Engineer: The target is an XRE-family transcriptional regulator from Actinomycetes, with a helix-turn-helix domain. Its sequence is MNSLPSDTFTRLLRIERERQRISQAELARRMAGTLGTNVDPTAVTRIEQQTRAVRLDEAVAMATALGVPLAALLAEDQVGENEALKQRYLVELAAAQRQWEQSRQEIGRLTSLIQSLSVPRSGSVDQEDH

The starting design is a 76-residue minibinder: SEEEEEEEEIEFFFVMLEDLLSFLREGDEEKFMKDLEFYASFNPRVRRLLEEAKKKGLSIEEMIDEFMEELEKLMQ

Computed backbone of the complex, before any changes:
């Protein structure tokens, strides 16, 4: 059961970009050369999250920016090659998830601390970062 | 609408921070600043905060704190 090509594209785009350790900002910067115009990095995010449709020109520019053929971002399966790639991504994904959770916890902690400073609490408890 | 503009601004900050923080562990300050400057070129609020942070000589961690604080204000 294959996903729609756009579903496959956005998933493989993110996987390949993260595998190459390229930020969304860097991808957007590289795309400008192919598209002949500046690219807002939030457009990359929206395309990856499928809250915005990708244009064909953009898909080509993204593939070019990553140094892969566009077909590599549309093809879910090639026997053997896909399995080896899958195993590498599973290992990288597990590592990235641990890092992400640490960052998410820090963002959550900082957001809560900022909210405590923005909305005074009666009988306040410890405000360690201020 | 004003509500939609606020939501777009909040989204911009979440997207930017997630992108920047995803690569922070690598310790590449140059990459962090290059990406941050690029985000700032698309958002006047980020540009202003970055310029203020540079004037104060803030560290990367302190810059992140400032961006988080601004995000919190936007979410109020």
């Amino acid at each position: 059961m294959n996903s729609l090509p756009s579903d496959t594209f956005t998933r493989l785009l993110r996987i390949e970009r993260e595998r190459q350790r390229i930020s969304q900002a860097e991808l957007a910067r590289r795309m400008a050369g192919t598209l002949g115009t500046n690219v807002d990095p939030t457009a990359v995010t929206r395309i990856e999250q499928q809250t915005r449709a990708v244009r064909l020109d953009e898909a080509v520019a993204m593939a070019t920016a990553l140094g892969v053929p566009l077909a590599a971002l549309l093809a879910e399966d090639q026997v053997g090659e896909n399995e080896a790639l899958k195993q590498r991504y599973l290992v990288e994904l597990a590592a990235a998830q641990r890092q992400w959770e640490q960052s998410r916890q820090e963002i959550g902690r900082l957001t809560s601390l900022i909210q405590s400073l923005s909305v005074p609490r009666s009988g306040s408890v410890d405000q360690e970062d201020h | 609408s004003e509500e939609e503009e606020e939501e777009e601004e909040i989204e911009f900050f979440f997207v930017m921070l997630e992108d920047l923080l995803s690569f922070l562990r690598e310790g590449d300050e140059e990459k962090f600043m290059k990406d941050l400057e690029f985000y700032a070129s698309f958002n006047p609020r980020v540009r202003r905060l970055l310029e203020e942070a540079k004037k104060k000589g803030l560290s990367i961690e302190e810059m992140i704190d400032e961006f988080m604080e601004e995000l919190e204000k936007l979410m109020q």

How does it sit?

Analyst: Every structure and outcome here is a computational prediction, with nothing measured. The binder's first helix runs from target T42, T45 and R46 to the target's R21–S23 loop. Its second lies against the target helix carrying A25 and R29 and reaches the N38–P41 stretch.

Engineer: The first round is E8→N, in binder helix 1, where the glutamate has no lasting contact with the target. What happens?

Analyst: The mutation is predicted to be harmless, with no gain. Asparagine makes no steady contact either, so this position probably contributes little. The starting design stays.

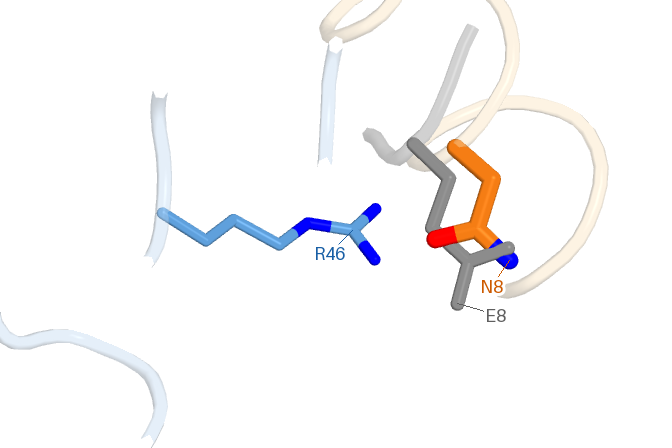
E8→N beside target R46, with the old side chain gray, the new one orange and target residues blue. Each close-up shows one of several predicted models, with close polar atoms joined by dashes; the discussion ignores those that don't recur across predictions.

Engineer: What about D35→E in helix 2? The aspartate hydrogen-bonds to target S23, rests on A25 and forms a salt bridge with R29, near the target's negative E26.

Analyst: That variant is far less likely to bind, by the model, which finds no reliable placement for it. The charge is unchanged, so the extra methylene may carry the carboxylate beyond where it can serve both target S23 and R29.

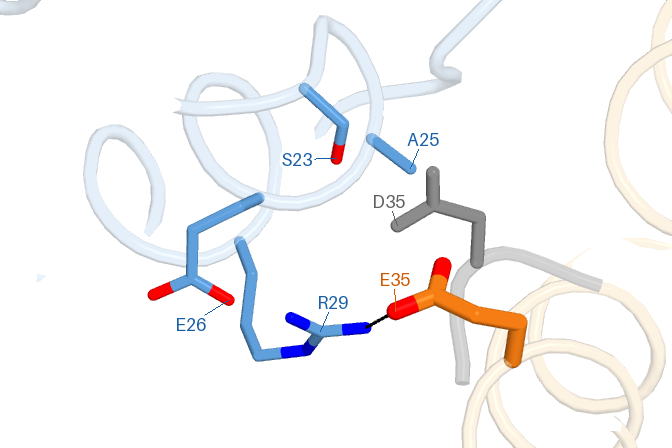
D35→E with target S23, A25, E26 and R29.

Engineer: Next is V15→A in helix 1, where valine presses against target T42 and T45.

Analyst: This is predicted to be strongly advantageous and becomes the best design so far. Alanine touches only target T45. Valine's branched side chain may crowd the threonines, and it also favors helices less than alanine does.

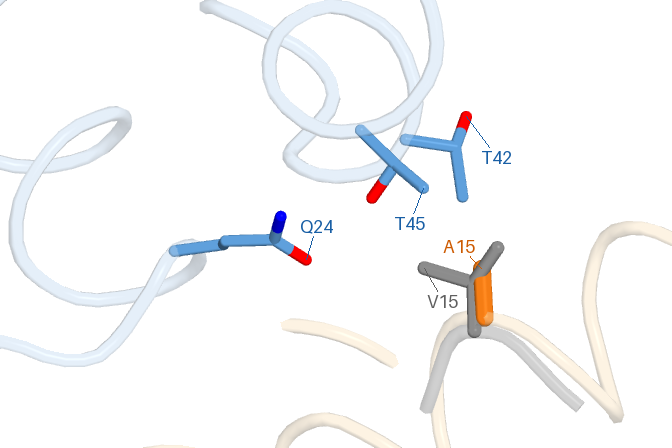
V15→A with target Q24, T42 and T45.

Engineer: On that design, what does K34→G do? This helix 2 lysine lies against target R29, although both are positive.

Analyst: It is predicted to be harmful, so lysine stays. Glycine's backbone hydrogen-bonds to target R29, but the side-chain packing is gone. That loss, or glycine's tendency to loosen a helix, may outweigh any relief from repulsion.

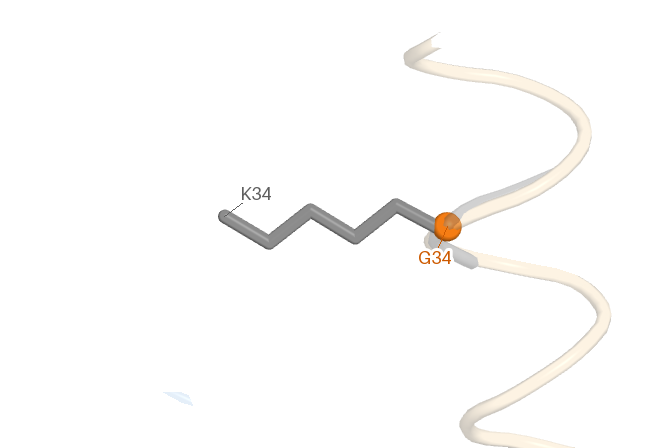
K34→G, with the old binder laid onto the new pose and no target residue near enough to draw.

Engineer: And E26→V, at the binder's helix 1 glutamate that forms a salt bridge with target R21?

Analyst: The swap is predicted to be tolerated, without improving anything, and is not kept. Valine only grazes target R21. The salt bridge seems dispensable, perhaps because water competes well for charges at an interface's edge.

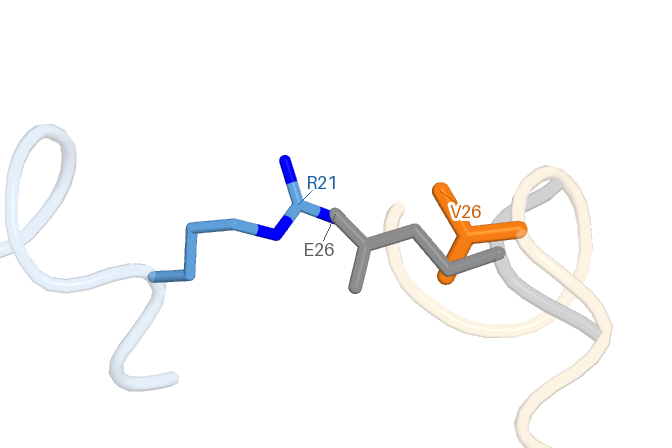
Binder E26→V with target R21.

Engineer: F38 in helix 2 nestles against target A25, A28, R29 and P41. How does F38→E fare?

Analyst: It is predicted to be severely damaging, and no convincing complex emerges. Glutamate could in principle pair with target R29, but the alanines and proline form a nonpolar patch that probably suits a ring much better than a charge.

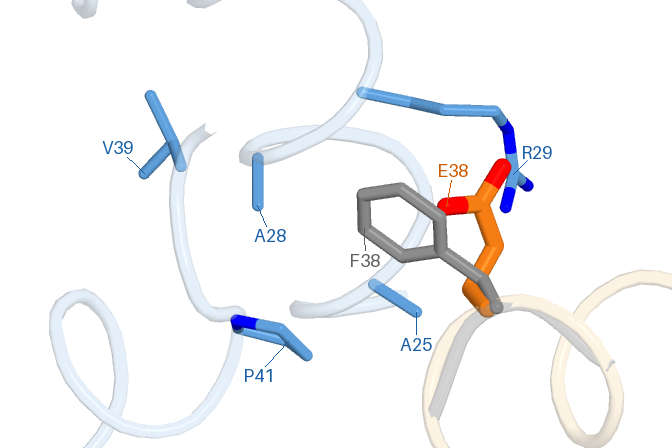
F38→E laid onto the earlier pose, with target A25, A28, R29, V39 and P41.

Engineer: Then K31→R, also in helix 2. The lysine hydrogen-bonds to target S23 and sits near the like charge of target R29.

Analyst: Arginine is predicted to be helpful, and the best design so far now carries V15→A/K31→R. The new side chain hydrogen-bonds to the backbone of target R21, and both old contacts disappear. Its longer reach probably finds a better partner while moving the charge away from target R29.

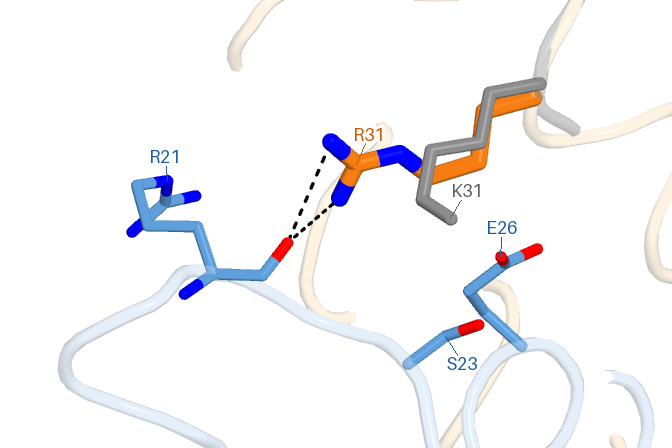
K31→R with target R21, S23 and E26.

Engineer: What of F23→A? That helix 1 ring covers target R21, I22 and S23.

Analyst: By the model, binding becomes much less likely. Alanine keeps no steady contact, and the binder shifts on the target. A methyl group presumably cannot replace the broad surface the ring lays on this loop.

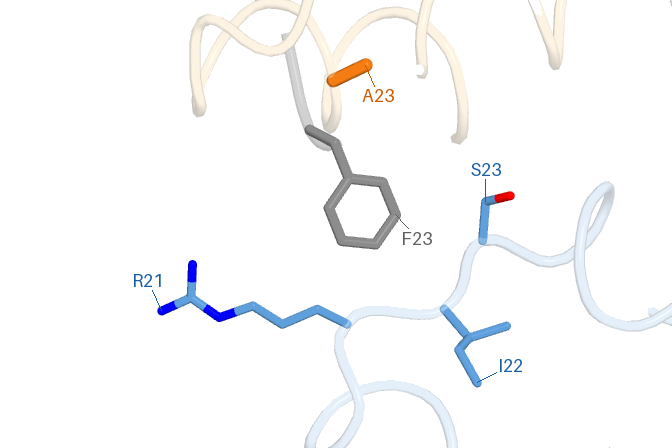
F23→A with target R21, I22 and S23.

Engineer: This round is A53→L in helix 3, where alanine has no regular contact with the target.

Analyst: The variant is more likely to bind, by the model, so the best design so far becomes V15→A/K31→R/A53→L. Leucine makes no steady target contact either, leaving the gain unexplained by the interface. Better packing within the binder is one possibility.

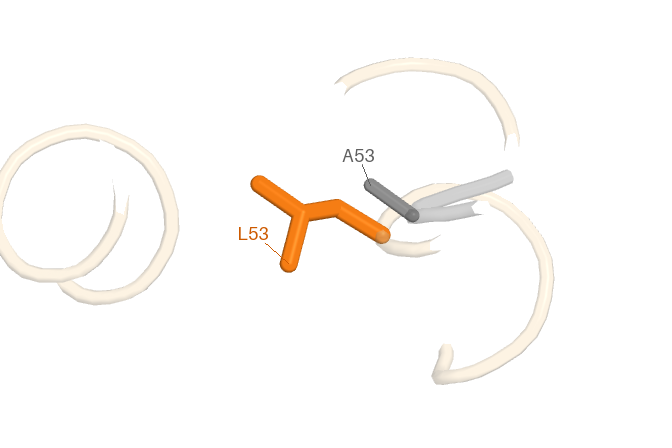
A53→L, with no target residue near enough to draw.

Engineer: Back at binder D35, with its links to target S23, A25 and R29, what does D35→L do?

Analyst: Leucine is predicted to be very harmful, leaving no trustworthy binding arrangement. It has roughly aspartate's branched shape but can form neither the hydrogen bond nor the salt bridge, which suggests that shape alone is insufficient.

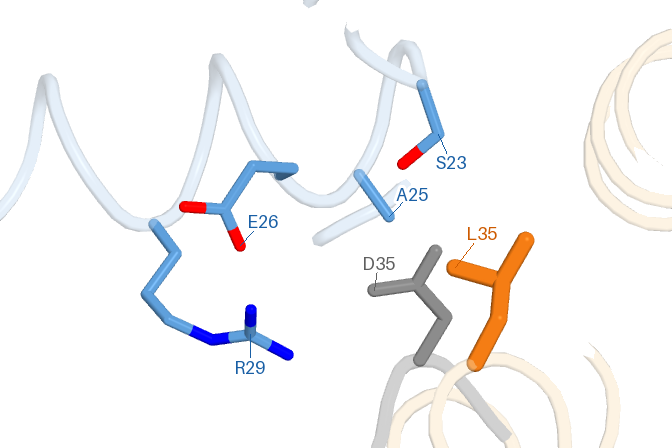
D35→L with target S23, A25, E26 and R29.

Engineer: How about F12→H in helix 1, where phenylalanine leans on target T42?

Analyst: That is predicted to be damaging, and phenylalanine stays. Histidine still meets target T42, but binder A15 loses target T45, and binder R31 loses its bond to the target R21 backbone. The smaller, more polar ring may seat the binder less well, with effects across the interface.

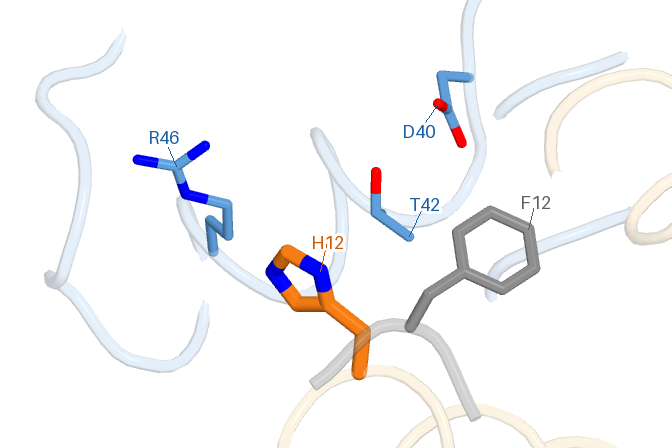
F12→H with target D40, T42 and R46.

Engineer: Now K34→R, replacing the lysine that rests against target R29.

Analyst: The model makes this variant less likely to bind. Arginine keeps the like charge near target R29 but loses the packing. Glycine lost it too, so lysine's side-chain contact may be what makes it the better fit.

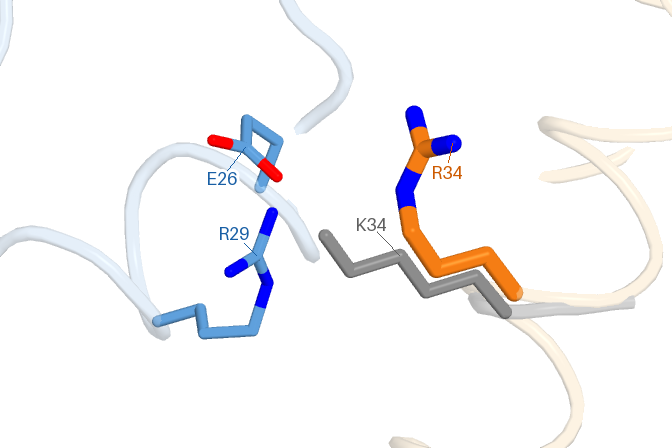
K34→R with target E26 and R29.

Engineer: D19 in helix 1 touches target S23 and Q24 and hydrogen-bonds to the backbone of Q24 and A25. What comes of D19→T?

Analyst: It is predicted to be highly damaging. Threonine merely brushes target S23, the backbone bonds vanish, and binder F23 loses target R21 and I22. Binder D35 also moves away from target E26. Target Q24 and A25 begin a helix, where exposed backbone NH groups welcome a carboxylate, so aspartate probably caps that helix and positions its neighbors.

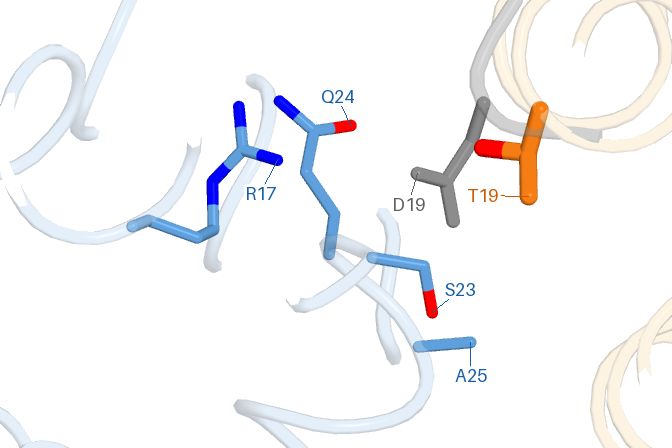
D19→T with target R17, S23, Q24 and A25.

Engineer: F23→A comes up again, now with L53 present, removing the ring that lies over target R21, I22 and S23.

Analyst: Once more it is predicted to be very harmful. Alanine has no lasting contact. Binder E11 regains a salt bridge with target R46, which it had in the starting design, and binder D35 moves away from target E26. Neither appears to make up for the missing ring.

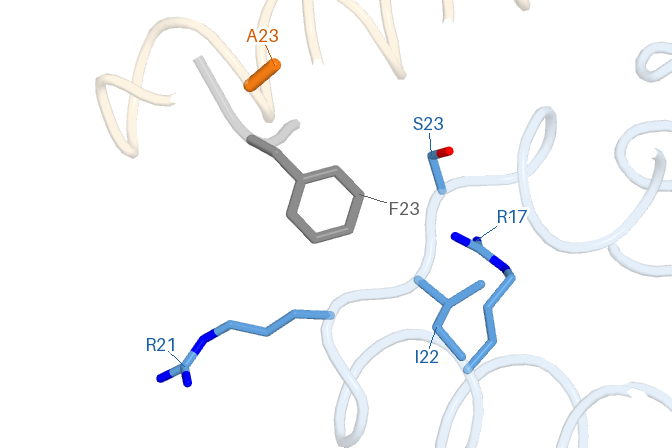
F23→A with target R17, R21, I22 and S23.

Engineer: What about A15→V, restoring valine where alanine touches target T45?

Analyst: This variant is much less likely to bind, by the model, so alanine stays. Valine contacts both target T42 and T45, and the bridge from binder E11 to target R46 returns. Both directions of this swap favor alanine, suggesting that a comfortable fit matters more here than added contacts.

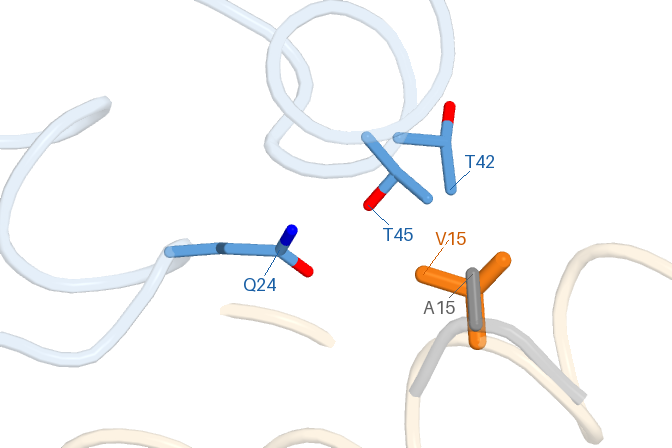
A15→V with target Q24, T42 and T45.

Engineer: F42 in helix 2 spreads across target N38, V39, D40 and P41. What does F42→R give?

Analyst: Arginine is predicted to be severely harmful, and the model cannot place the binder with confidence. Although target D40 offers an opposite charge, this stretch seems to need a flat, nonpolar ring against it.

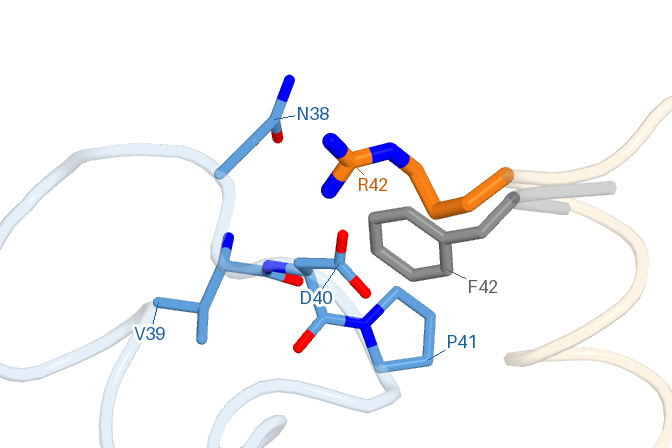
F42→R with target N38, V39, D40 and P41.

Engineer: And D35→F, at the aspartate that links target S23 and R29 while touching A25?

Analyst: It is predicted to be strongly damaging, again without a dependable pose. Glutamate, leucine and phenylalanine all fare this way, so the site probably needs both aspartate's charge and its short reach.

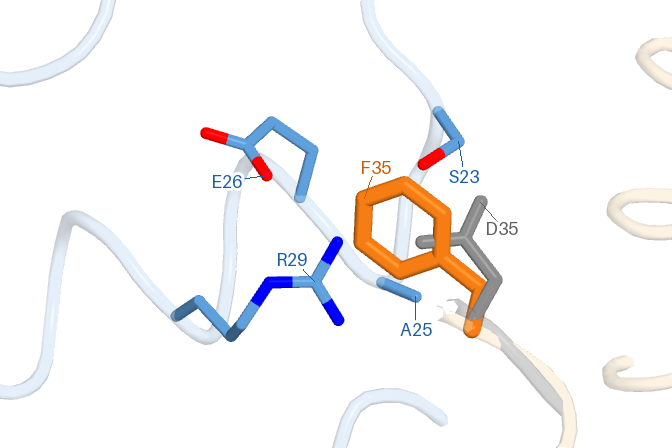
D35→F laid onto the earlier pose, with target S23, A25, E26 and R29.

Engineer: Which design comes out best overall?

Analyst: The one carrying V15→A/K31→R/A53→L. By the model, it is far more likely to bind than the start, and its interface is confidently predicted. Its sequence is SEEEEEEEEIEFFFAMLEDLLSFLREGDEERFMKDLEFYASFNPRVRRLLEELKKKGLSIEEMIDEFMEELEKLMQ

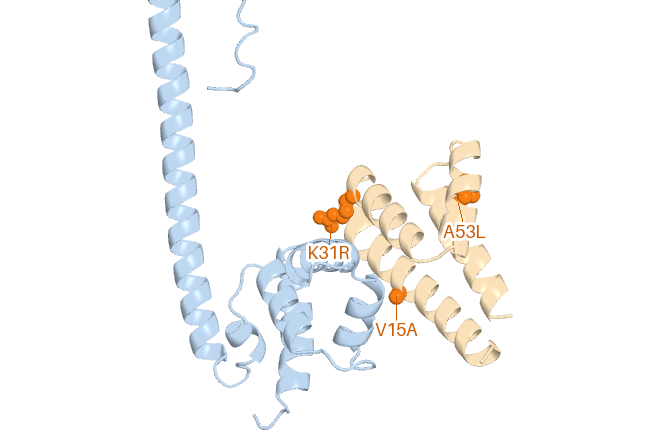
The whole final complex, with the target pale blue, the binder pale orange and side chains that differ from the start as orange spheres.

Engineer: So what does this target want from a binder?

Analyst: The predictions favor two aspartates at the center: binder D19 against the backbone of target Q24 and A25, and binder D35 between target S23 and R29. Around them they favor phenylalanines: F23 on the target's R21–S23 loop, F38 on its A25, A28 and P41 patch, F42 along its N38–P41 stretch and F12 on its T42. Binder Y39 also touches target A25 and P41, but no round tests it.

They also prefer a small alanine at binder position 15, arginine at 31 to reach the target backbone, lysine at 34 and, for unclear reasons, leucine at 53. Binder E8 and E26 look replaceable. The models argue against valine at 15, against shrinking the rings or trading them for charges, and against replacing either central aspartate, even with glutamate in the case of D35.